Substitutions in an antibody Fv modelled against a 2Fe-2S ferredoxin-type protein

The target, a 2Fe-2S ferredoxin-type domain-containing protein from Bacilli: MKNDKVAIRFQPQRTEIAIERGSTILDAALLGKVTLSHKCGGHGSCGTCKVIVDSKTTLEPPNLLEHRHLAEAQLGMGYRLACQCQLTGPATVQVPEDPLRRVVRELLAAMRETDKANMTD

The starting heavy and light variable domains: VH: QVQLVQSGAEVKKPGASVKVSCKASGYTFTNYNMHWVRQAPGQGLEWMGYIDPENGDTKYHQNFKDRVTMTRDTSISTAYMELSRLRSDDTAVYYCARGSMERSPFSSFGYWGQGTTVTVSS VL: DIVMSQSPSSLSASVGDRVTITCKSSQSLYDSKGGINRLAWYQQKPGKSPKLLIYWADILESGVPDRFSGSGSGTDFTLTISSLQPEDFATYYCQQSRNGVTFGQGTKLEIK

Backbone model:
């Protein structure tokens, strides 16, 4: 069979993987050793394998499990569940920042704004 | 945060050898090929070869294969490029660059070292 | 080696101009194993390392302004800057990774 693999690139890691057509984004992340949460083992029941898919990537529309775990606003931004997205062509995928790390970063930023406000007093 | 930090500038005489280091951080060093690219003053980019840091396998461009040796030390996440029998036309900036595909021989380069100037003069 | 030819070798332009740079390869850069064209574009400023702008011929790298775009397939490729900014004056290189690695000779973009 010709063209039985597709290329996928993960950001921000800038990791490219060639994987068999029909493999999921999660399959590719595991093959490429890209850290991505998948607490349910890829069955779609936990919703932890969230990724943001680039607008030039062609995928099937979100399925029922994806609608269950992703808000309409998130789907509109390109969020998908990596375990539910089967690759049919080249793809670029963003791995979101760890929520705990994001919360810490936002807290530190809020502390700097409080310090700035106090200086004007 | 992926970072490639190279050793400092070198001045060499013709016939000598130079060994440039490239210390990687912010990613698993053994997962990606490390490439070396040089740029002579006022000239374009010239690919020299790569090393697979997991097993030490190398591929060199034909123009360098009898003078270049690429090695690595996985314990300190560092790649090395040694060029022997230096000539004045080896004067260039030497870059390390990380490939994008795990253990794939060729890719685009998203991360580059800062460059190491090597000057060969009599 | 796959030969990469860029055109033009140098170009003068003003802020706000639309500029195009072309790159032609001696062999097709299409890779059926991934369904992609293995062509990248880099920007380099004096004394600095190259910066990846575009990969797979037309995908913008993260953090690169959307005034940059790539197009083409097979052997003919184009980098476009839609509205030139002062920080865009630099040398631009195309690079193939279909078989080995080869860079184009570069295109120097200068202020008019």

The site centred on two target strands, carrying A7 to Q11 and R14 to E16, and extended to K56 and P90 to T92. It combined basic R9 and R14 and acidic E16 with a nonpolar patch around A7, P90 and A91. All structures and binding effects described here were inferred by computation, and none was measured. Numbering is sequential along each chain; binder residues are marked heavy or light, and unmarked residues belong to the target.

1. The first candidate carried light I59→R in CDR-L2, where the isoleucine had rested against target K56. Adding this substitution was predicted to make binding tighter, and the candidate became the working design. The arginine formed a salt bridge with D54, lay against K56 and P90, and hydrogen-bonded to T92 and the P90 backbone. Its reach and polar tip probably outweighed the loss of a backbone hydrogen bond from light D58 to target K56.

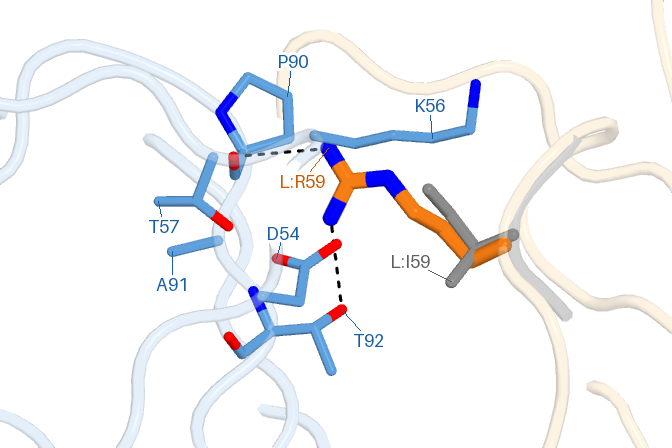
Light I59→R near target D54, K56, P90 and T92, with the old side chain gray, the new one orange and target residues blue. Each close-up shows one of several predicted models, with close polar atoms joined by dashes; the text counts only contacts that most of the models share.

2. Heavy M101→K replaced a CDR-H3 methionine that lay against target T15, I17 and G32. In the modelled complex the change was roughly affinity-neutral, and it was not kept. The lysine made no lasting contact, which suggested that the methionine's packing contributed little at this stage.

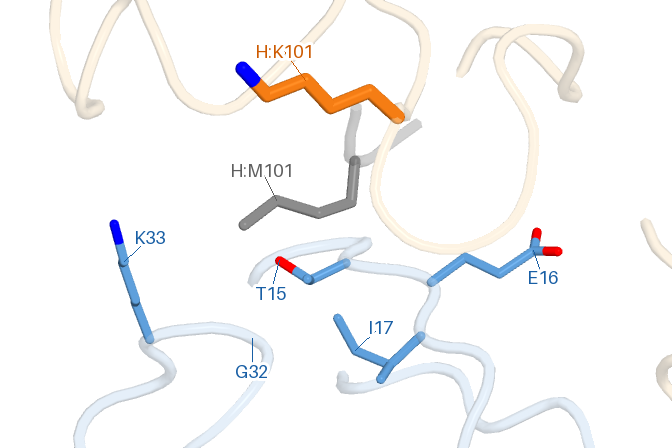
Heavy M101→K beside target T15, I17 and G32.

3. Heavy Y111→R was paired with light W56→Y. The tyrosine had touched target R14, while the tryptophan had covered A7, I8, R9, E16, P90 and A91 and hydrogen-bonded to E16. The predicted result was much poorer binding, and both were discarded. The binder could not be placed reliably. A smaller ring may have covered the strand less well, and the new arginine may have repelled R14, but these effects were not separated.

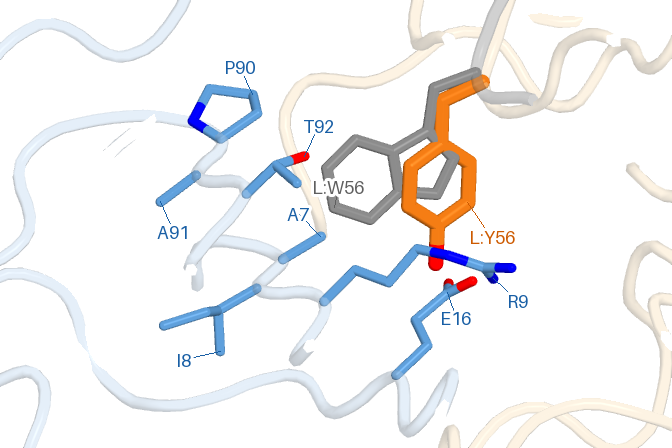
Light W56→Y, overlaid on the earlier pose, with target A7, R9, E16 and P90.

4. Light G35→I and light E61→Q altered a glycine that grazed target P90 and a glutamate that formed salt bridges with R9 and R14 and a hydrogen bond with Q11. The working design was predicted to remain by far the better binder. No dependable complex emerged. Glutamine's lack of charge was a plausible cause, as was branched bulk in place of a flexible loop glycine.

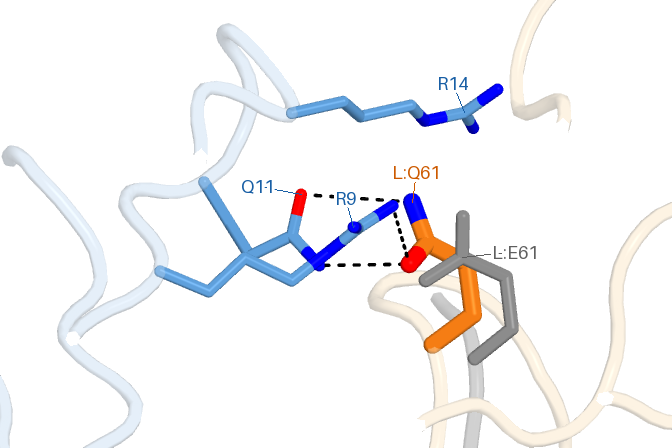
Light E61→Q with target R9, Q11 and R14.

5. This candidate combined heavy M101→Y with light K33→G, light R38→Y and light E61→Q. The methionine had contacted target T15, I17 and G32, and the glutamate had paired with R9 and R14. The lysine had only brushed K5 and A18, and the arginine E16. The modelled complex appeared far less stable than that of the working design, which was retained. Its geometry was uncertain; removal of the glutamate's charge was again a possible contributor.

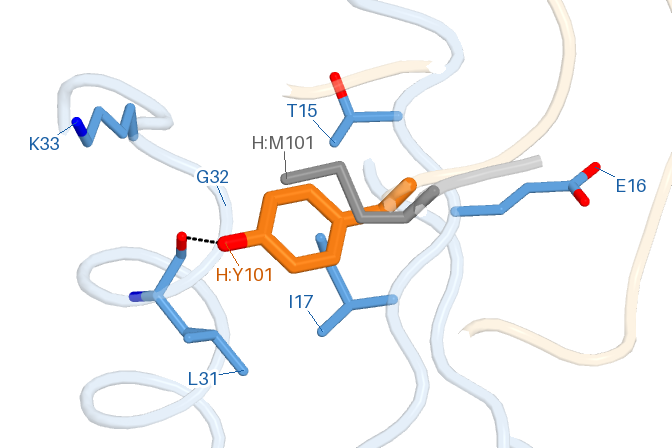
Heavy M101→Y near target T15, I17, L31 and G32.

6. Light Y55→D changed a framework tyrosine that leaned on target R9 and hydrogen-bonded to T92. Adding it was expected to make little difference to binding, and it was set aside. The aspartate formed salt bridges with R9 and R14, and heavy S108 gained a hydrogen bond to R14. However, R14 lost its bond to the heavy G110 backbone and its packing with light E61, so gains and losses probably cancelled.

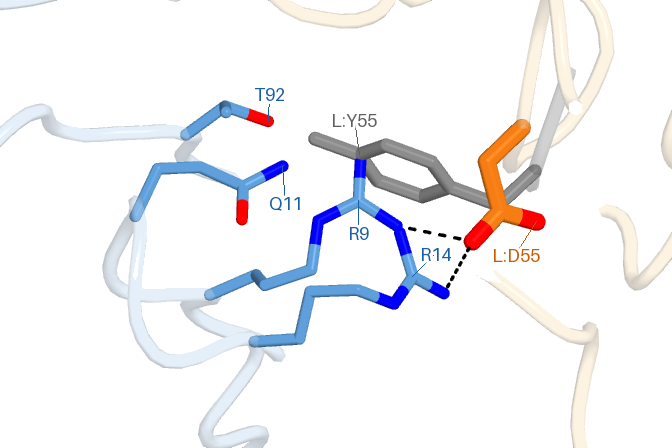
Light Y55→D among target R9, Q11, R14 and T92.

7. Light Y30→R, light K33→F, light Y55→R and light E61→L were made together. The first two positions had little or no target contact, whereas light Y55 had engaged R9 and T92, and light E61 had engaged R9, Q11 and R14. The combination was computed to be strongly affinity-reducing and was dropped. Although no binding orientation could be trusted, adding a positive charge while removing a negative one beside the target's arginines was a likely penalty.

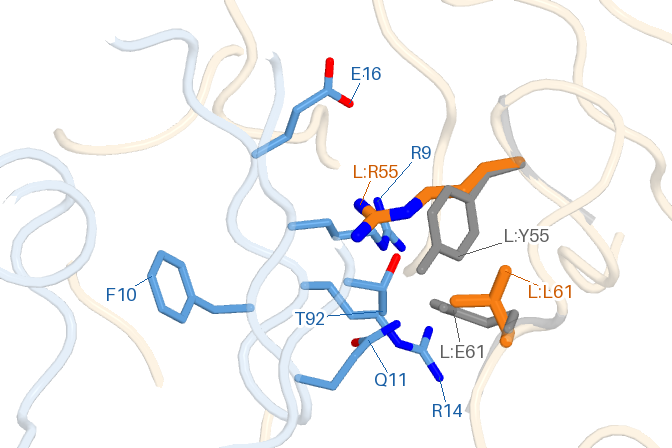
Light Y55→R and light E61→L, overlaid on the earlier pose, with target R9, Q11, R14 and T92.

8. Light G34→F replaced a CDR-L1 glycine whose backbone hydrogen-bonded to that of target A7. On balance, predicted binding was essentially unaffected, and the glycine stayed. The phenylalanine lay against K5, A7 and A18 without the backbone bond, apparently an even exchange of hydrogen bonding for nonpolar contact.

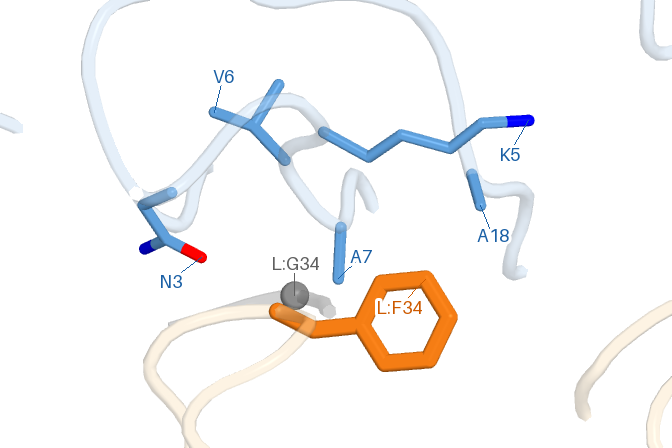
Light G34→F beside target K5, A7 and A18.

9. This candidate carried light K33→D, light Y55→E, light W56→Y and light R59→F. The lysine had skimmed target K5 and A18, and the tyrosine had met R9 and T92. The tryptophan had spanned the nonpolar patch, and the arginine had reached D54, K56, P90 and T92. The working design was expected to bind far better and was kept. With the complex poorly defined, blame could not be assigned, though the tryptophan replacement shared with candidate 3 was suspect.

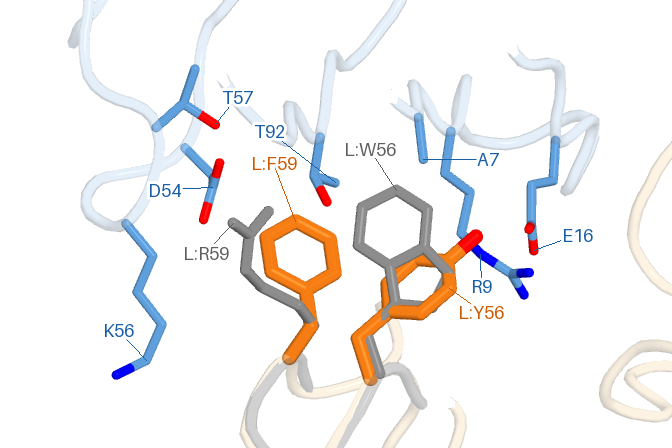
Light W56→Y and light R59→F, overlaid on the earlier pose, with target A7, R9, E16, D54 and K56.

10. Heavy S100→Y and heavy M101→G accompanied light R59→K and light E61→A. The serine had touched target E16, and the methionine T15, I17 and G32; the arginine had paired with D54, and the glutamate with R9 and R14. Carrying these substitutions, the modelled complex appeared much less stable, and none was adopted. New contacts could not be read with confidence. Loss of the glutamate's charge and reshaping of CDR-H3 were both possible causes.

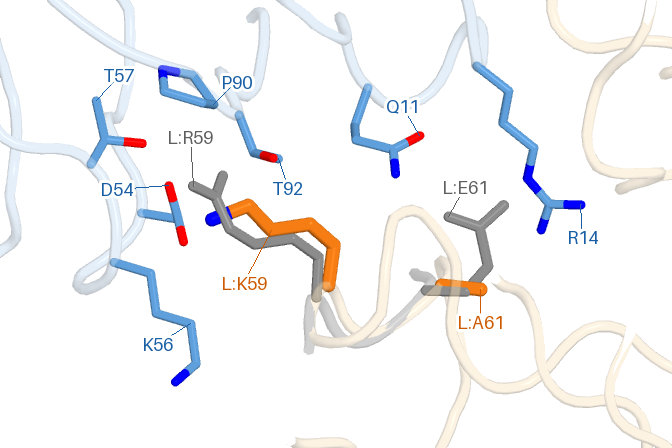
Light R59→K and light E61→A, overlaid on the earlier pose, with target Q11, R14, D54 and T92.

11. Heavy S100→D and heavy E102→H replaced a serine resting on target E16 and a glutamate with no persistent contact. Adding the pair was predicted to tighten binding, and both entered the working design. The aspartate formed a salt bridge with R9 and touched R14, the histidine met I17, and both backbones hydrogen-bonded to that of E16. Heavy Y32 also settled against T15, and light D58 regained its bond to K56. Charge matching and backbone pairing probably helped, although neither substitution was tested alone.

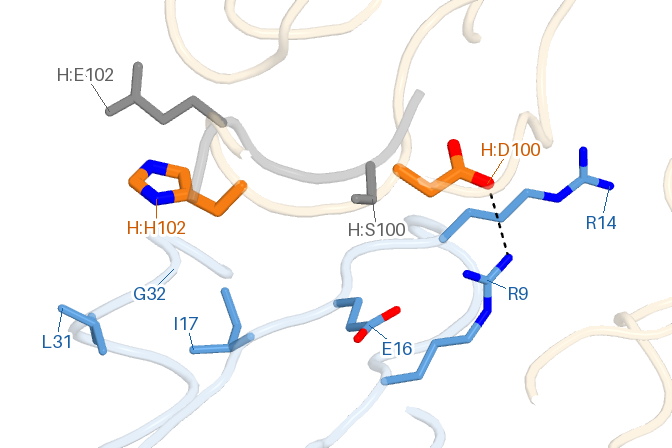
Heavy S100→D and heavy E102→H with target R9, R14, E16 and I17.

12. Heavy D100→L replaced the aspartate that engaged target R9, R14 and the E16 backbone. The change was modelled as strongly affinity-reducing and was rejected. Leucine merely rested on E16, and heavy H102 also lost its backbone bond to that residue. This suggested that a small polar side chain, preferably acidic, suited these charged surroundings better than a bulky hydrocarbon.

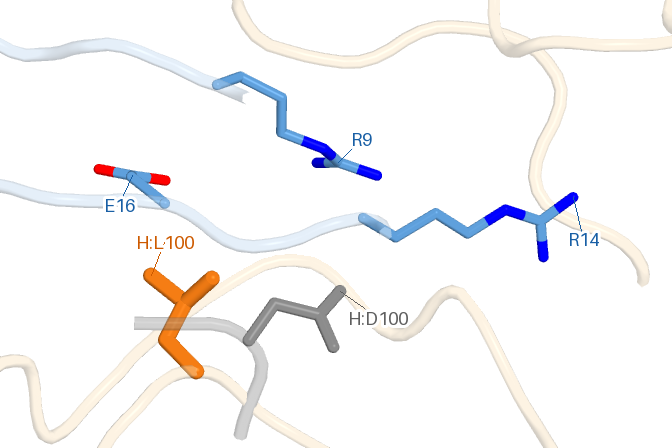
Heavy D100→L with target R9, R14 and E16.

13. Light K33→L changed a lysine in marginal contact with target K5, V6 and A18. The overall prediction was poorer binding, so the lysine was retained. The leucine packed against K5, and the contacts did not explain the decline.

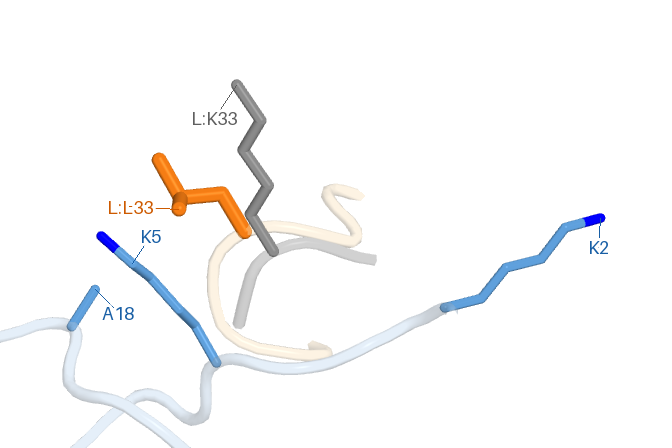
Light K33→L near target K2, K5 and A18.

14. Light E61→Y altered only the glutamate that paired with target R9 and R14 and hydrogen-bonded to Q11. The working design was predicted to be much the better binder and stayed in place. The candidate had no well-defined binding mode. Here the penalty could be traced to this position, probably because a large neutral ring could not replace a carboxylate beside the arginines.

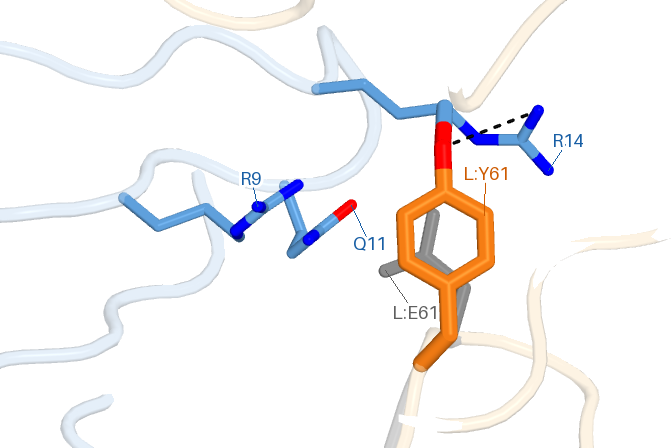
Light E61→Y with target R9, Q11 and R14.

15. Heavy D100→Y was combined with light R59→K. The aspartate had contacted target R9, R14 and E16, and the arginine K56, P90 and T92. The computed complex appeared far less stable, and neither substitution was kept. Its arrangement was unresolved. Replacing the aspartate with neutral bulk was a likely cause, given candidate 12, though lysine may also have failed to reproduce the arginine's hydrogen bonds.

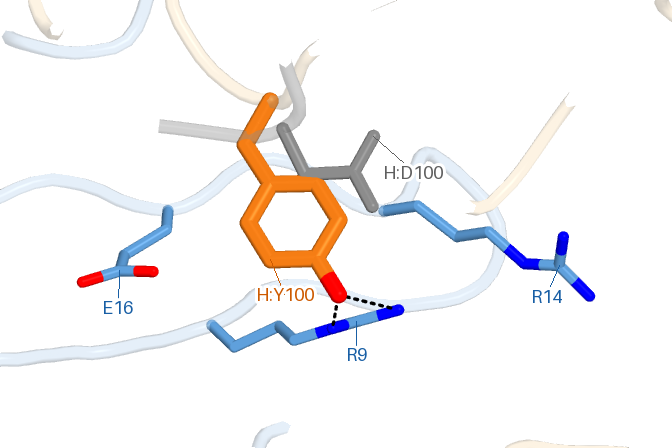
Heavy D100→Y beside target R9, R14 and E16.

16. Heavy Y32→S was made with light S32→E, light Y55→D and light R59→W. The heavy tyrosine had hydrogen-bonded to target T15, and the light serine had grazed N3 and K5. The light tyrosine had contacted R9 and T92, and the arginine K56, P90 and T92. Adding all four was predicted to make binding tighter, and this became the working design. Light D55 formed salt bridges with R9 and R14, and light W59 covered K56, P90, A91 and T92. Heavy S32 made no steady contact, and light E32 remained peripheral. The heavy G26 backbone gained a bond to Q13, and heavy D100 gained a salt bridge with R14 but lay near like-charged E16. Heavy D100 and heavy H102 lost their backbone bonds to E16. Added charge pairing and aromatic packing may have outweighed these costs, but no single substitution could be credited, and light Y55→D alone had earlier been about neutral.

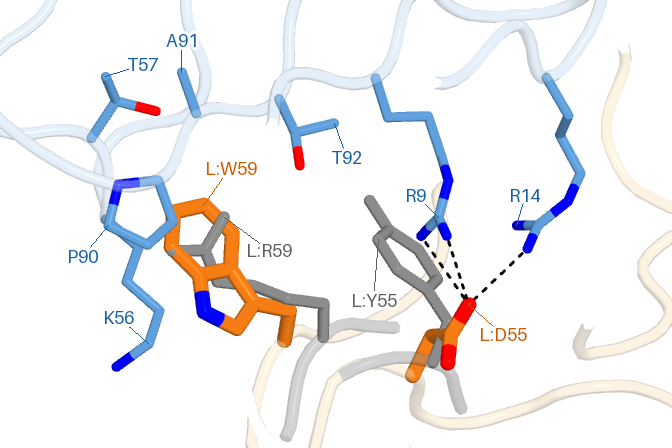
Light R59→W and light Y55→D with target R9, R14, K56, P90 and T92.

17. Heavy G26→P and heavy Y111→W were combined with light E32→P and light D55→S. The glycine backbone had bonded to target Q13, and the tyrosine had touched R14 and bonded to the P12 backbone. The glutamate had brushed K2, N3 and K5, and the aspartate had paired with R9 and R14. The set was predicted to be affinity-reducing and was not adopted. Heavy P26, lacking an amide hydrogen, made no bond to Q13, and heavy W111 kept only the R14 packing. Light S55 offered just a hydrogen bond to R9, while light P32 stayed marginal. Heavy R98 also lost its bond to the R14 backbone. These polar losses probably outweighed the restored contacts of light I36 with A7 and light E61 with R9.

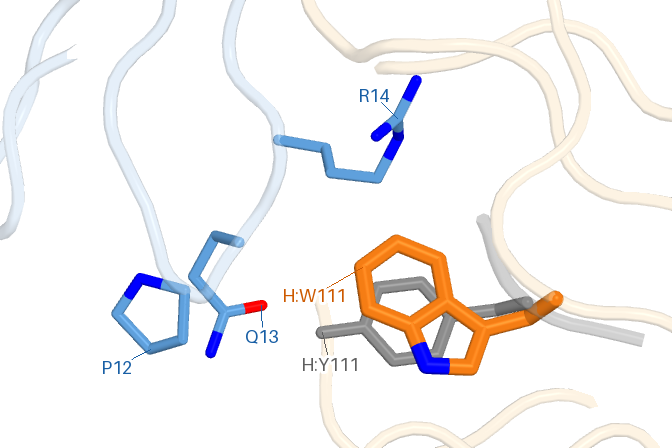
Heavy Y111→W with target P12, Q13 and R14.

Candidate 16 was the best design overall and was predicted to bind far better than the start, with a confidently modelled interface. It carried Y32→S, S100→D and E102→H in the heavy chain, and S32→E, Y55→D and I59→W in the light chain.

Its sequence: VH: QVQLVQSGAEVKKPGASVKVSCKASGYTFTNSNMHWVRQAPGQGLEWMGYIDPENGDTKYHQNFKDRVTMTRDTSISTAYMELSRLRSDDTAVYYCARGDMHRSPFSSFGYWGQGTTVTVSS VL: DIVMSQSPSSLSASVGDRVTITCKSSQSLYDEKGGINRLAWYQQKPGKSPKLLIDWADWLESGVPDRFSGSGSGTDFTLTISSLQPEDFATYYCQQSRNGVTFGQGTKLEIK

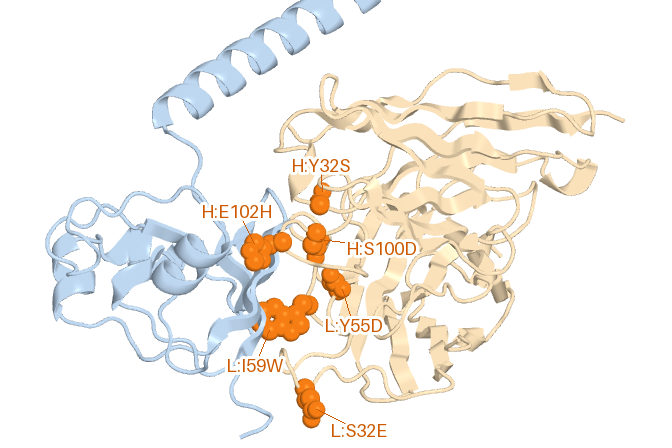
The whole final complex, with the target pale blue, the binder pale orange and side chains that differ from the start as orange spheres.

The predictions favored an acidic cluster facing target R9 and R14. Light E61 and heavy D100 had the clearest support, since a single substitution at either sharply weakened predicted binding; light D55 joined them with less certain benefit. The nonpolar patch suited broad aromatic side chains at light W56 and light W59, although neither tryptophan's contribution was isolated, and arginine also improved on isoleucine at light position 59.

Around this core, the favored design hydrogen-bonded to the target backbone, through heavy Y111 at P12, heavy R98 at Q13 and R14, and the heavy M101 backbone at R14 and E16. The predictions argued against neutral bulk at heavy position 100 or light position 61, against leucine at light position 33 and, less directly, against shrinking light W56 or adding positive charge beside the target's arginines. Extra hydrophobic contact from CDR-L1 near target K5 brought no predicted gain.